The binder covered a mostly helical surface on its target, an AraC family transcriptional regulator from Bacillota. Tyrosines and aliphatic side chains lay there among charged groups, beside a short loop.

Target sequence: MSFYHILEYIDSHSSEPLEVQELARLCHMSYSHFAKLFRENYGRSCKEYIKYIRLNKAQDLLVNSDLDIDYIAQETGFYDSSHFIRQYKSWRGITPKQERKFIVS

Starting minibinder, 87 residues: GEEEEAEENARAMREQMAIAARVIAEFIRSGRLEKPEDVVALHQEIMKEVRAKNYTGDQIFNFAVPLQDIARGIRRRLEEEERRRAQ

Modelled complex:
């Protein structure tokens, strides 16, 4: 897989376990080479990119659906709701439930 | 300060989004955005132009995440068009 297809791969597989070492292997690169190239192209680590893609997708589901918070966490690749809520609040400053409440108003 | 940094980041985002809009329009006009797989080349070209402008790593990262949301929307629309033509 070409390095330049990696963002589409991450996007298509964001609900599944994603290990950066496996992504590097898919691109036929060492971990250190992949990590350097990713940071050069996208400004931060691949692990951080995966986290925020998942959070961004979760936000889209929160604002565009009535799906349960536990379901959204699972569908966007978080291994449990508590971890999801903590990371979402760290990112947005408010919980997923609070975010949804503001959208209705 | 914090206020000046926020203004710089907002300006960077507006400029990066303008780059994205222009490159998307160029791809459409030149027939390079017809199939879902074309979205990879589009994304590459946008990021290439953004990286050429000396944005900070944080500014690039803050742009790259929402850009993928845009790319996903374009890909899904092209997938739907492809399905309709196959019927």
């Amino acid at each position: 897989m070409s390095f330049y297809h990696i963002l589409e791969y991450i996007d298509s597989h964001s609900s599944e376990p994603l290990e950066v070492q496996e992504l590097a292997r898919l691109c036929h690169m060492s971990y250190s080479h992949f990590a350097k190239l990713f940071r050069e192209n996208y400004g931060r680590s691949c692990k951080e990119y995966i986290k925020y893609i998942r959070l961004n997708k979760a936000q889209d589901l929160l604002v565009n659906s009535d799906l349960d918070i536990d379901y959204i966490a699972q569908e966007t690749g978080f291994y449990d709701s508590s971890h999801f809520i903590r990371q979402y609040k760290s990112w947005r400053g408010i919980t997923p439930k609070q975010e949804r409440k503001f959208i209705v108003s | 300060g914090e206020e000046e940094e926020a203004e710089e980041n907002a300006r960077a985002m507006r400029e990066q989004m303008a780059i994205a809009a222009r490159v998307i329009a160029e791809f459409i006009r030149s027939g390079r955005l017809e199939k879902p797989e074309d979205v990879v080349a589009l994304h590459q070209e946008i990021m290439k132009e953004v990286r050429a402008k000396n944005y900070t790593g944080d500014q690039i990262f803050n742009f790259a995440v929402p850009l993928q949301d845009i790319a996903r929307g374009i890909r899904r629309r092209l997938e739907e068009e492809e399905r309709r033509r196959a019927q």

The binder's second and third helices formed the interface. All structures and binding outcomes here were computed, not measured. Each mutant was made from the working design, meaning the best one so far, and mutated positions always belong to the binder.

## M47H

M47, in helix 2, lay against target Y42. With M47H, the complex was predicted to be far less stable. Histidine still reached Y42, but binder V65 lost target Y49 and binder Q68 lost target I53. A rigid, polar ring probably seated the helices less well than flexible methionine.

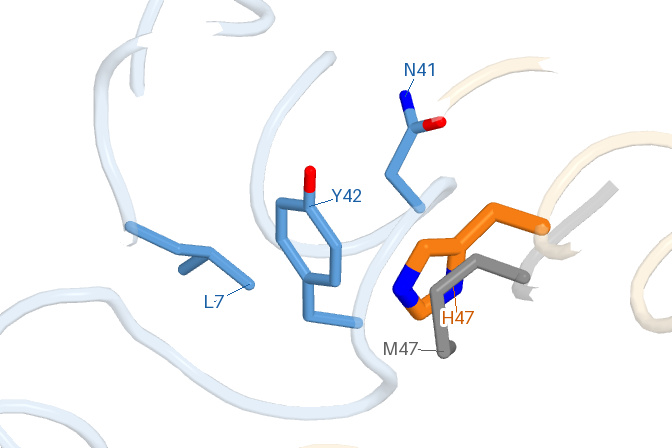
M47H near target L7, N41 and Y42, with the old side chain gray, the new one orange and target residues blue. Dashes in these pictures mark polar contacts in a single prediction; the discussion ignores those that don't recur across predictions.

## I60E

I60, in helix 3, also rested on target Y42. When binding was assessed for I60E, the prediction was far weaker. No reliable bound arrangement emerged, plausibly because burying a charge against an aromatic ring is costly.

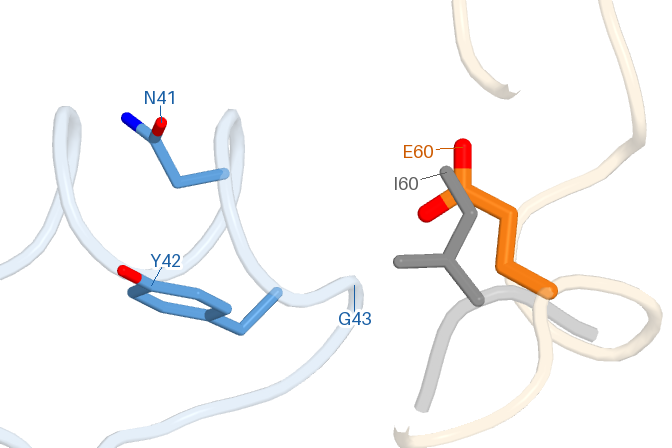
I60E overlaid on the working design's pose, near target N41, Y42 and G43.

## D58E and F61N

In helix 3, D58 formed a salt bridge with target R44, while F61 contacted target R44, E48, Y49 and Y52. The D58E/F61N mutant was expected to bind far less strongly, and its placement was uncertain. Losing the broad phenyl surface was a likely cause, though the longer acid may also have mattered.

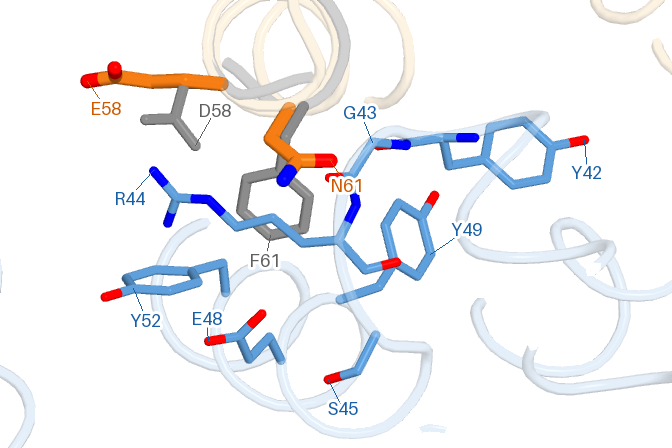
D58E and F61N overlaid near target R44, E48, Y49 and Y52.

## H43K

H43, in helix 2, leaned on target L7. The H43K mutant was predicted to associate far less readily and could not be placed reliably. Lysine's charge presumably suited this nonpolar neighbor poorly.

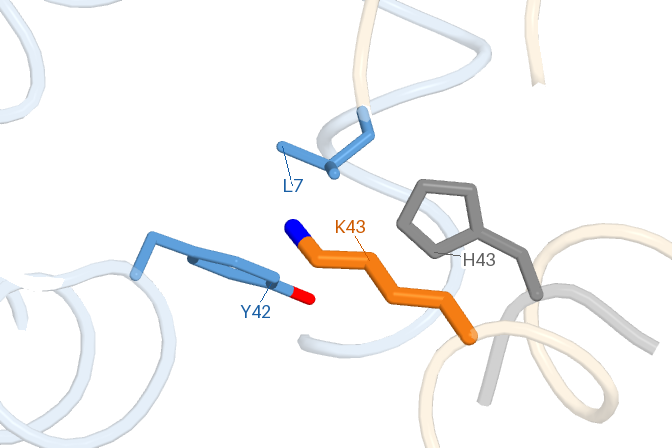
H43K overlaid near target L7 and Y42.

## R75T

R75, in helix 3, made a salt bridge with target E8. Once the binder acquired R75T, the modelled complex was far less stable. Threonine made no lasting contact, and binder Q68 lost its hydrogen bond to E8. The short, neutral side chain apparently could not replace arginine's reach and charge.

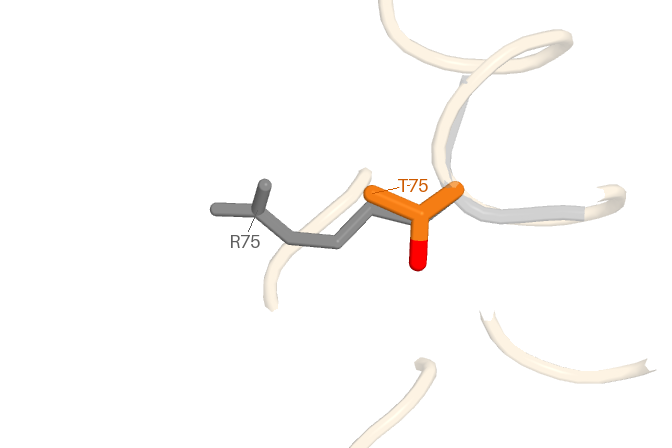
R75T, with the old binder laid onto the new pose and no target residue close enough to draw.

## I60F

I60F put an aromatic ring in place of the isoleucine beside target Y42. Computed binding was far weaker, with no dependable pose. Since phenylalanine is also hydrophobic, this site probably demanded a particular size and shape as well.

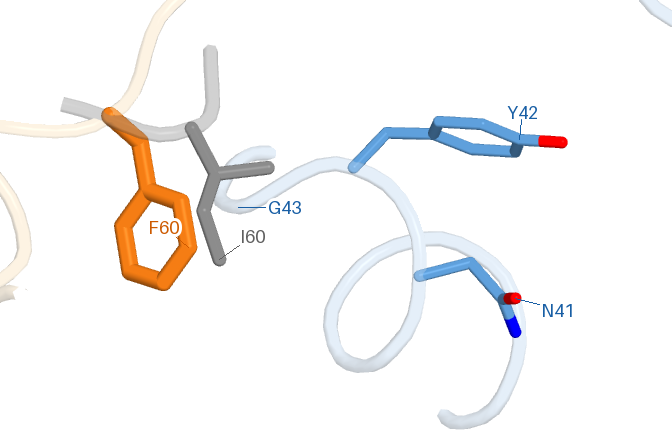
I60F overlaid near target N41, Y42 and G43.

## V39T

V39, in helix 2, only grazed target E8. The V39T mutant was expected to bind far less strongly, and its position on the target was unresolved. So slight a contact did not explain this, although threonine's hydroxyl might have disturbed the binder's own packing.

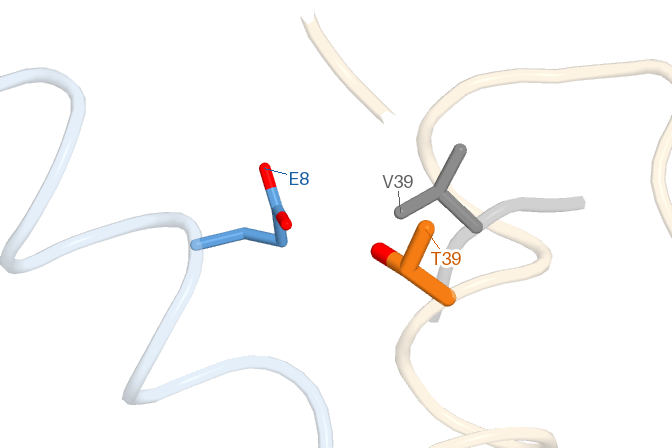
V39T overlaid near target E8.

## Q68D and D69A

In helix 3, Q68 hydrogen-bonded to target E8 and contacted target D11 and I53, while D69 brushed target N56. The Q68D/D69A mutant was predicted to associate far less readily. No trustworthy pose emerged. The new aspartate may have repelled E8 and D11, but neither mutation was tested alone.

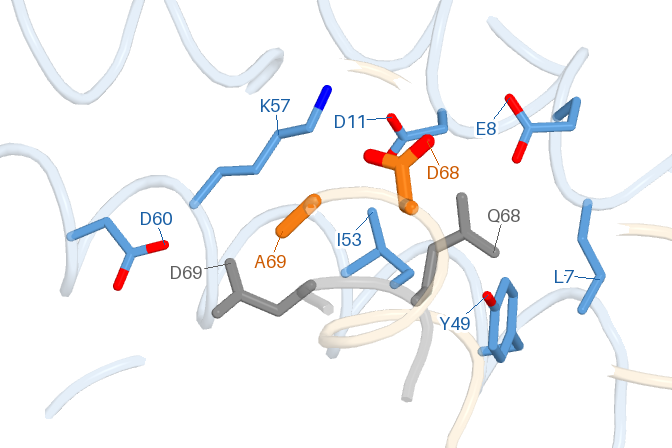
Q68D and D69A overlaid near target E8, D11, Y49 and I53.

## R51E and F61Y

R51, in helix 2, hydrogen-bonded to target N41, and F61 lay against target Y49, Y52 and their neighbors. With R51E and F61Y, the predicted complex was far less stable and its geometry uncertain. Either the charge reversal or an extra hydroxyl in a snug site could have been responsible.

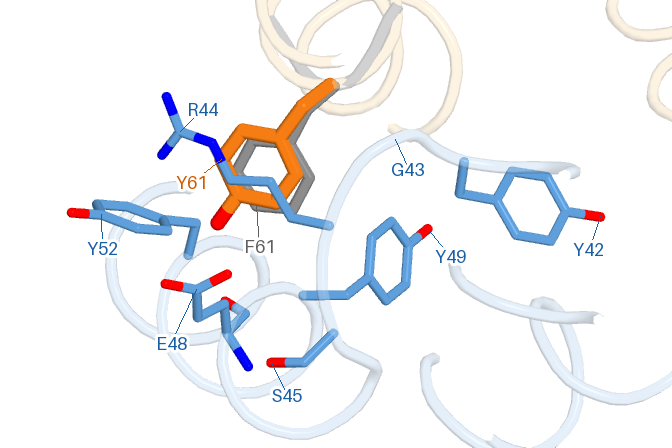
F61Y overlaid near target R44, E48, Y49 and Y52.

## H43Q and G57S

H43 contacted target L7, while G57, in helix 3, skimmed target Y42 and G43. Assessed together, H43Q and G57S gave stronger predicted binding, and this mutant became the working design.

Q43 touched L7 only lightly, whereas S57 settled against G43 in the target's loop. Binder F61 also reached G43, and binder Q68 switched its hydrogen bond from target E8 to target Y49. A closer fit at the loop may have helped, though neither mutation could be credited separately.

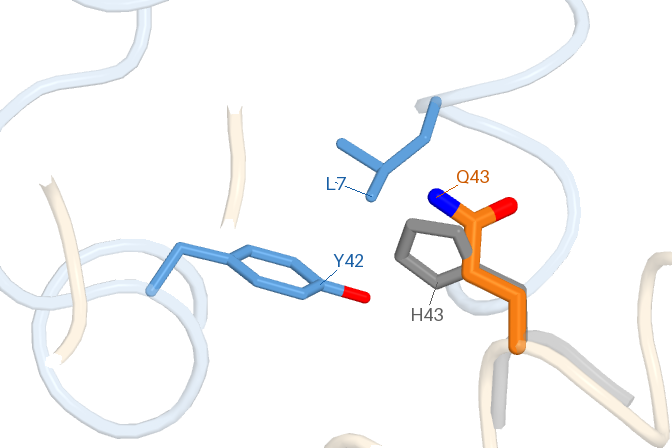
H43Q near target L7 and Y42.

## Q43Y and R75M

Q43 lightly touched target L7, and R75 still paired with target E8. The Q43Y/R75M mutant was expected to bind far less strongly and had no clear placement. Removing the salt bridge probably hurt, as with R75T, and tyrosine's bulk may have added strain.

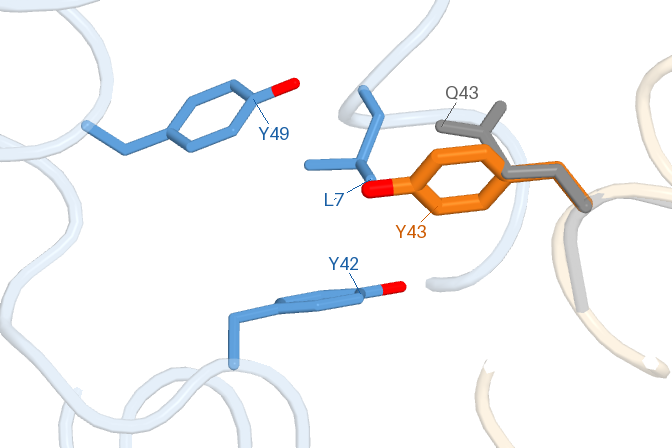
Q43Y overlaid near target L7, Y42 and Y49.

## V40N and D58E

V40, in helix 2, sat against target H5, and D58 paired with target R44. The V40N/D58E mutant was predicted to associate far less readily, leaving its contacts uncertain. Asparagine may have spoiled a nonpolar contact, or glutamate may have misaligned the salt bridge.

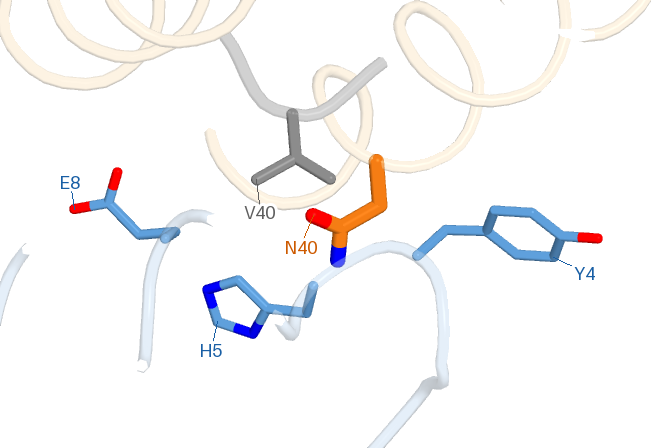
V40N near target Y4, H5 and E8.

## S57A and I60L

S57 met target G43, and I60 met target Y42. With S57A and I60L, the modelled complex was far less stable.

Both new residues kept those partners, but contacts shifted elsewhere. Binder F61 lost target G43 and gained a backbone hydrogen bond with target Y42. Binder A64 replaced V65 against target Y49, and binder D69 lost a hydrogen bond to target N56. Leucine's different branching, or the missing serine hydroxyl, may have repositioned helix 3.

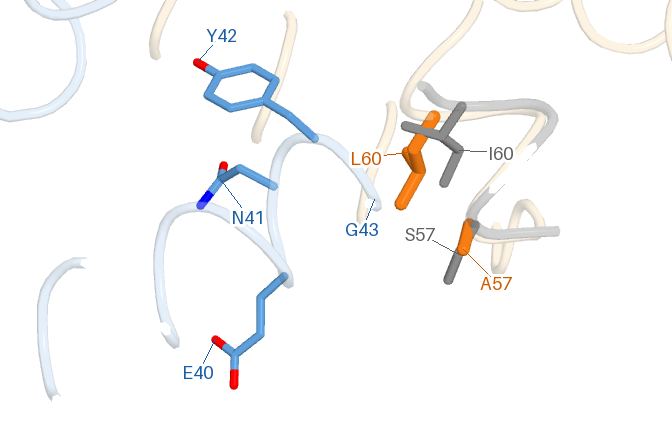
S57A and I60L near target E40, N41, Y42 and G43.

## R51K and F61Y

R51 hydrogen-bonded to target N41, and F61 spanned target G43, R44, E48, Y49 and Y52. Binding computed for R51K/F61Y was far weaker, without a credible pose. Keeping the positive charge did not rescue the pair, which cast suspicion on F61Y, though position 51 might specifically need arginine.

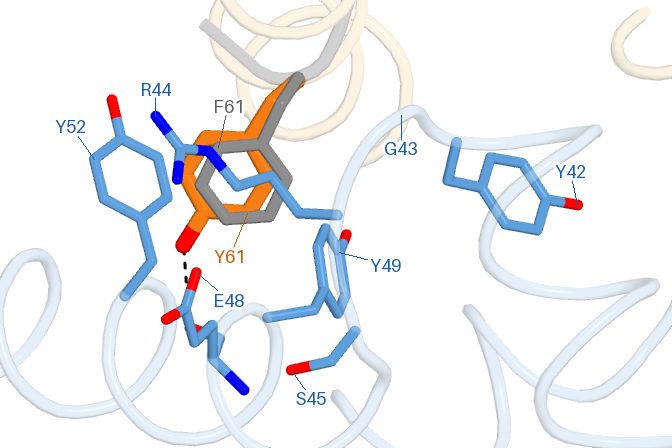
F61Y near target G43, R44, E48, Y49 and Y52.

## V65A and R72L

In helix 3, V65 nestled against target Y49, Y52 and N56. R72 formed a salt bridge with target D11 and touched the like-charged target K57. The V65A/R72L mutant was expected to bind far less strongly, and its arrangement was unresolved. Losing nonpolar surface and a salt bridge probably outweighed any relief from repulsion.

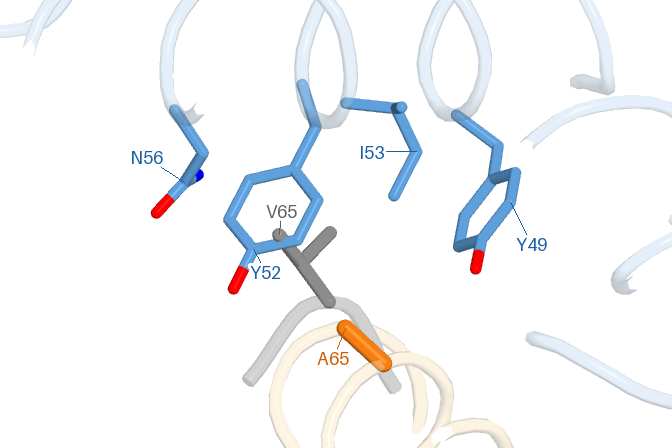
V65A near target Y49, Y52, I53 and N56.

## Q44K

Q44, in helix 2, lay against target Y4. The Q44K mutant was predicted to associate less readily, a milder loss than the earlier ones. Lysine kept the Y4 contact, and binder Q68 gained one with target L7, so the contacts did not explain the decline.

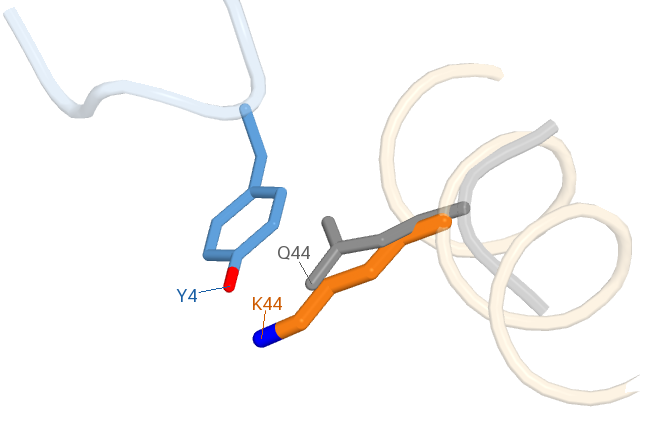
Q44K near target Y4.

## A25E

A25, in helix 1, had no persistent contact with the target. With A25E, the complex was predicted to be more stable, and the mutation joined the working design. Glutamate made no lasting contact either, so any benefit was presumably indirect, perhaps through helix stability or overall charge.

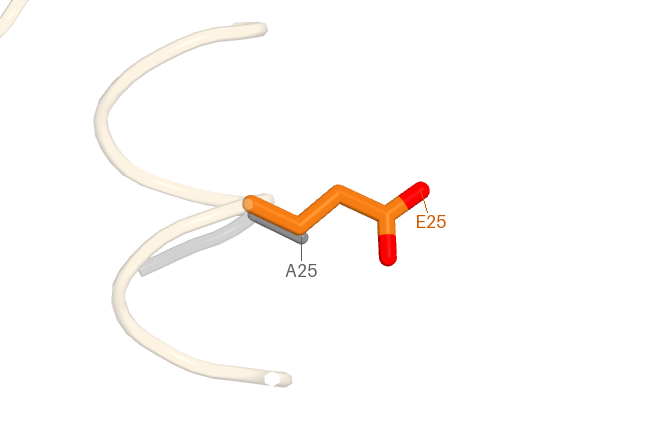
A25E, with no target residue close enough to draw.

## Q68Y

Q68 contacted target D11 and I53 and hydrogen-bonded to target Y49. When Q68Y was assessed, predicted binding was far weaker and no reliable pose was found. The ring was probably too bulky for a site that accommodated glutamine's slender, neutral amide.

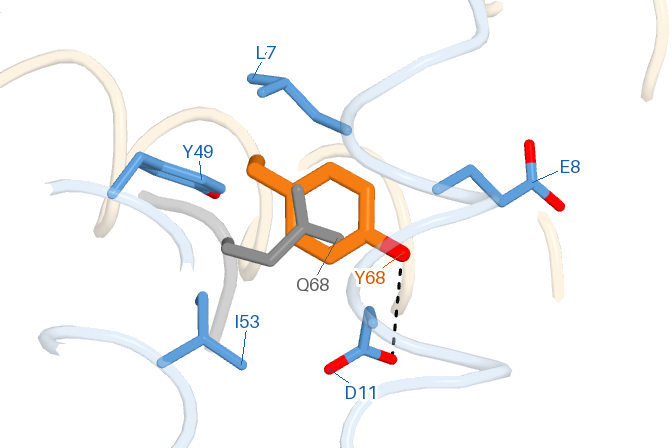
Q68Y overlaid near target L7, E8, D11, Y49 and I53.

## What the target wanted

The best design carried A25E, H43Q and G57S. It was predicted to bind far better than the start, with a confidently modelled interface.

Final sequence: GEEEEAEENARAMREQMAIAARVIEEFIRSGRLEKPEDVVALQQEIMKEVRAKNYTSDQIFNFAVPLQDIARGIRRRLEEEERRRAQ

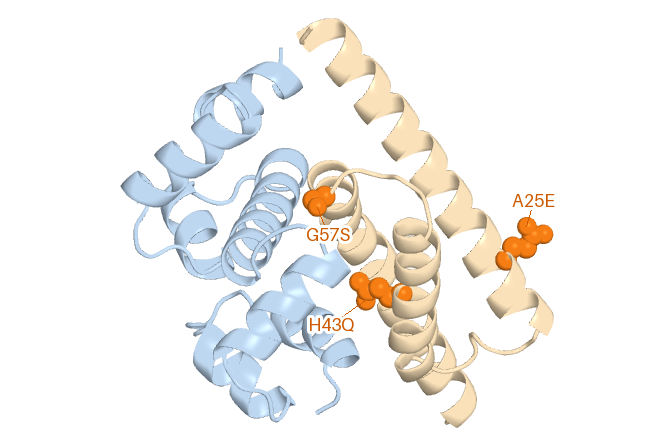
The final complex, with the target pale blue, the binder pale orange and the mutated side chains as orange spheres.

The predictions favored a closely fitted hydrophobic center: flexible M47 and branched I60 on target Y42, with aromatic F61 and compact V65 on target Y49 and Y52. Around it, they favored complementary charges, pairing binder D58, R72 and R75 with target R44, D11 and E8, respectively. Binder R51, Q68 and D69 supplied hydrogen bonds to target N41, Y49 and N56. Uncharged V40, Q43 and Q44 covered target H5, L7 and Y4, and small S57 fitted against the target's loop. Several of these preferences rested only on paired mutations.

The predictions argued against adding charge at binder positions 43, 44 or 60, placing rings at 47, 60 or 68, and removing the arginine at 75. Even V39T, a small change at the rim, was strongly disfavored, so a similar shape alone did not make a substitution safe.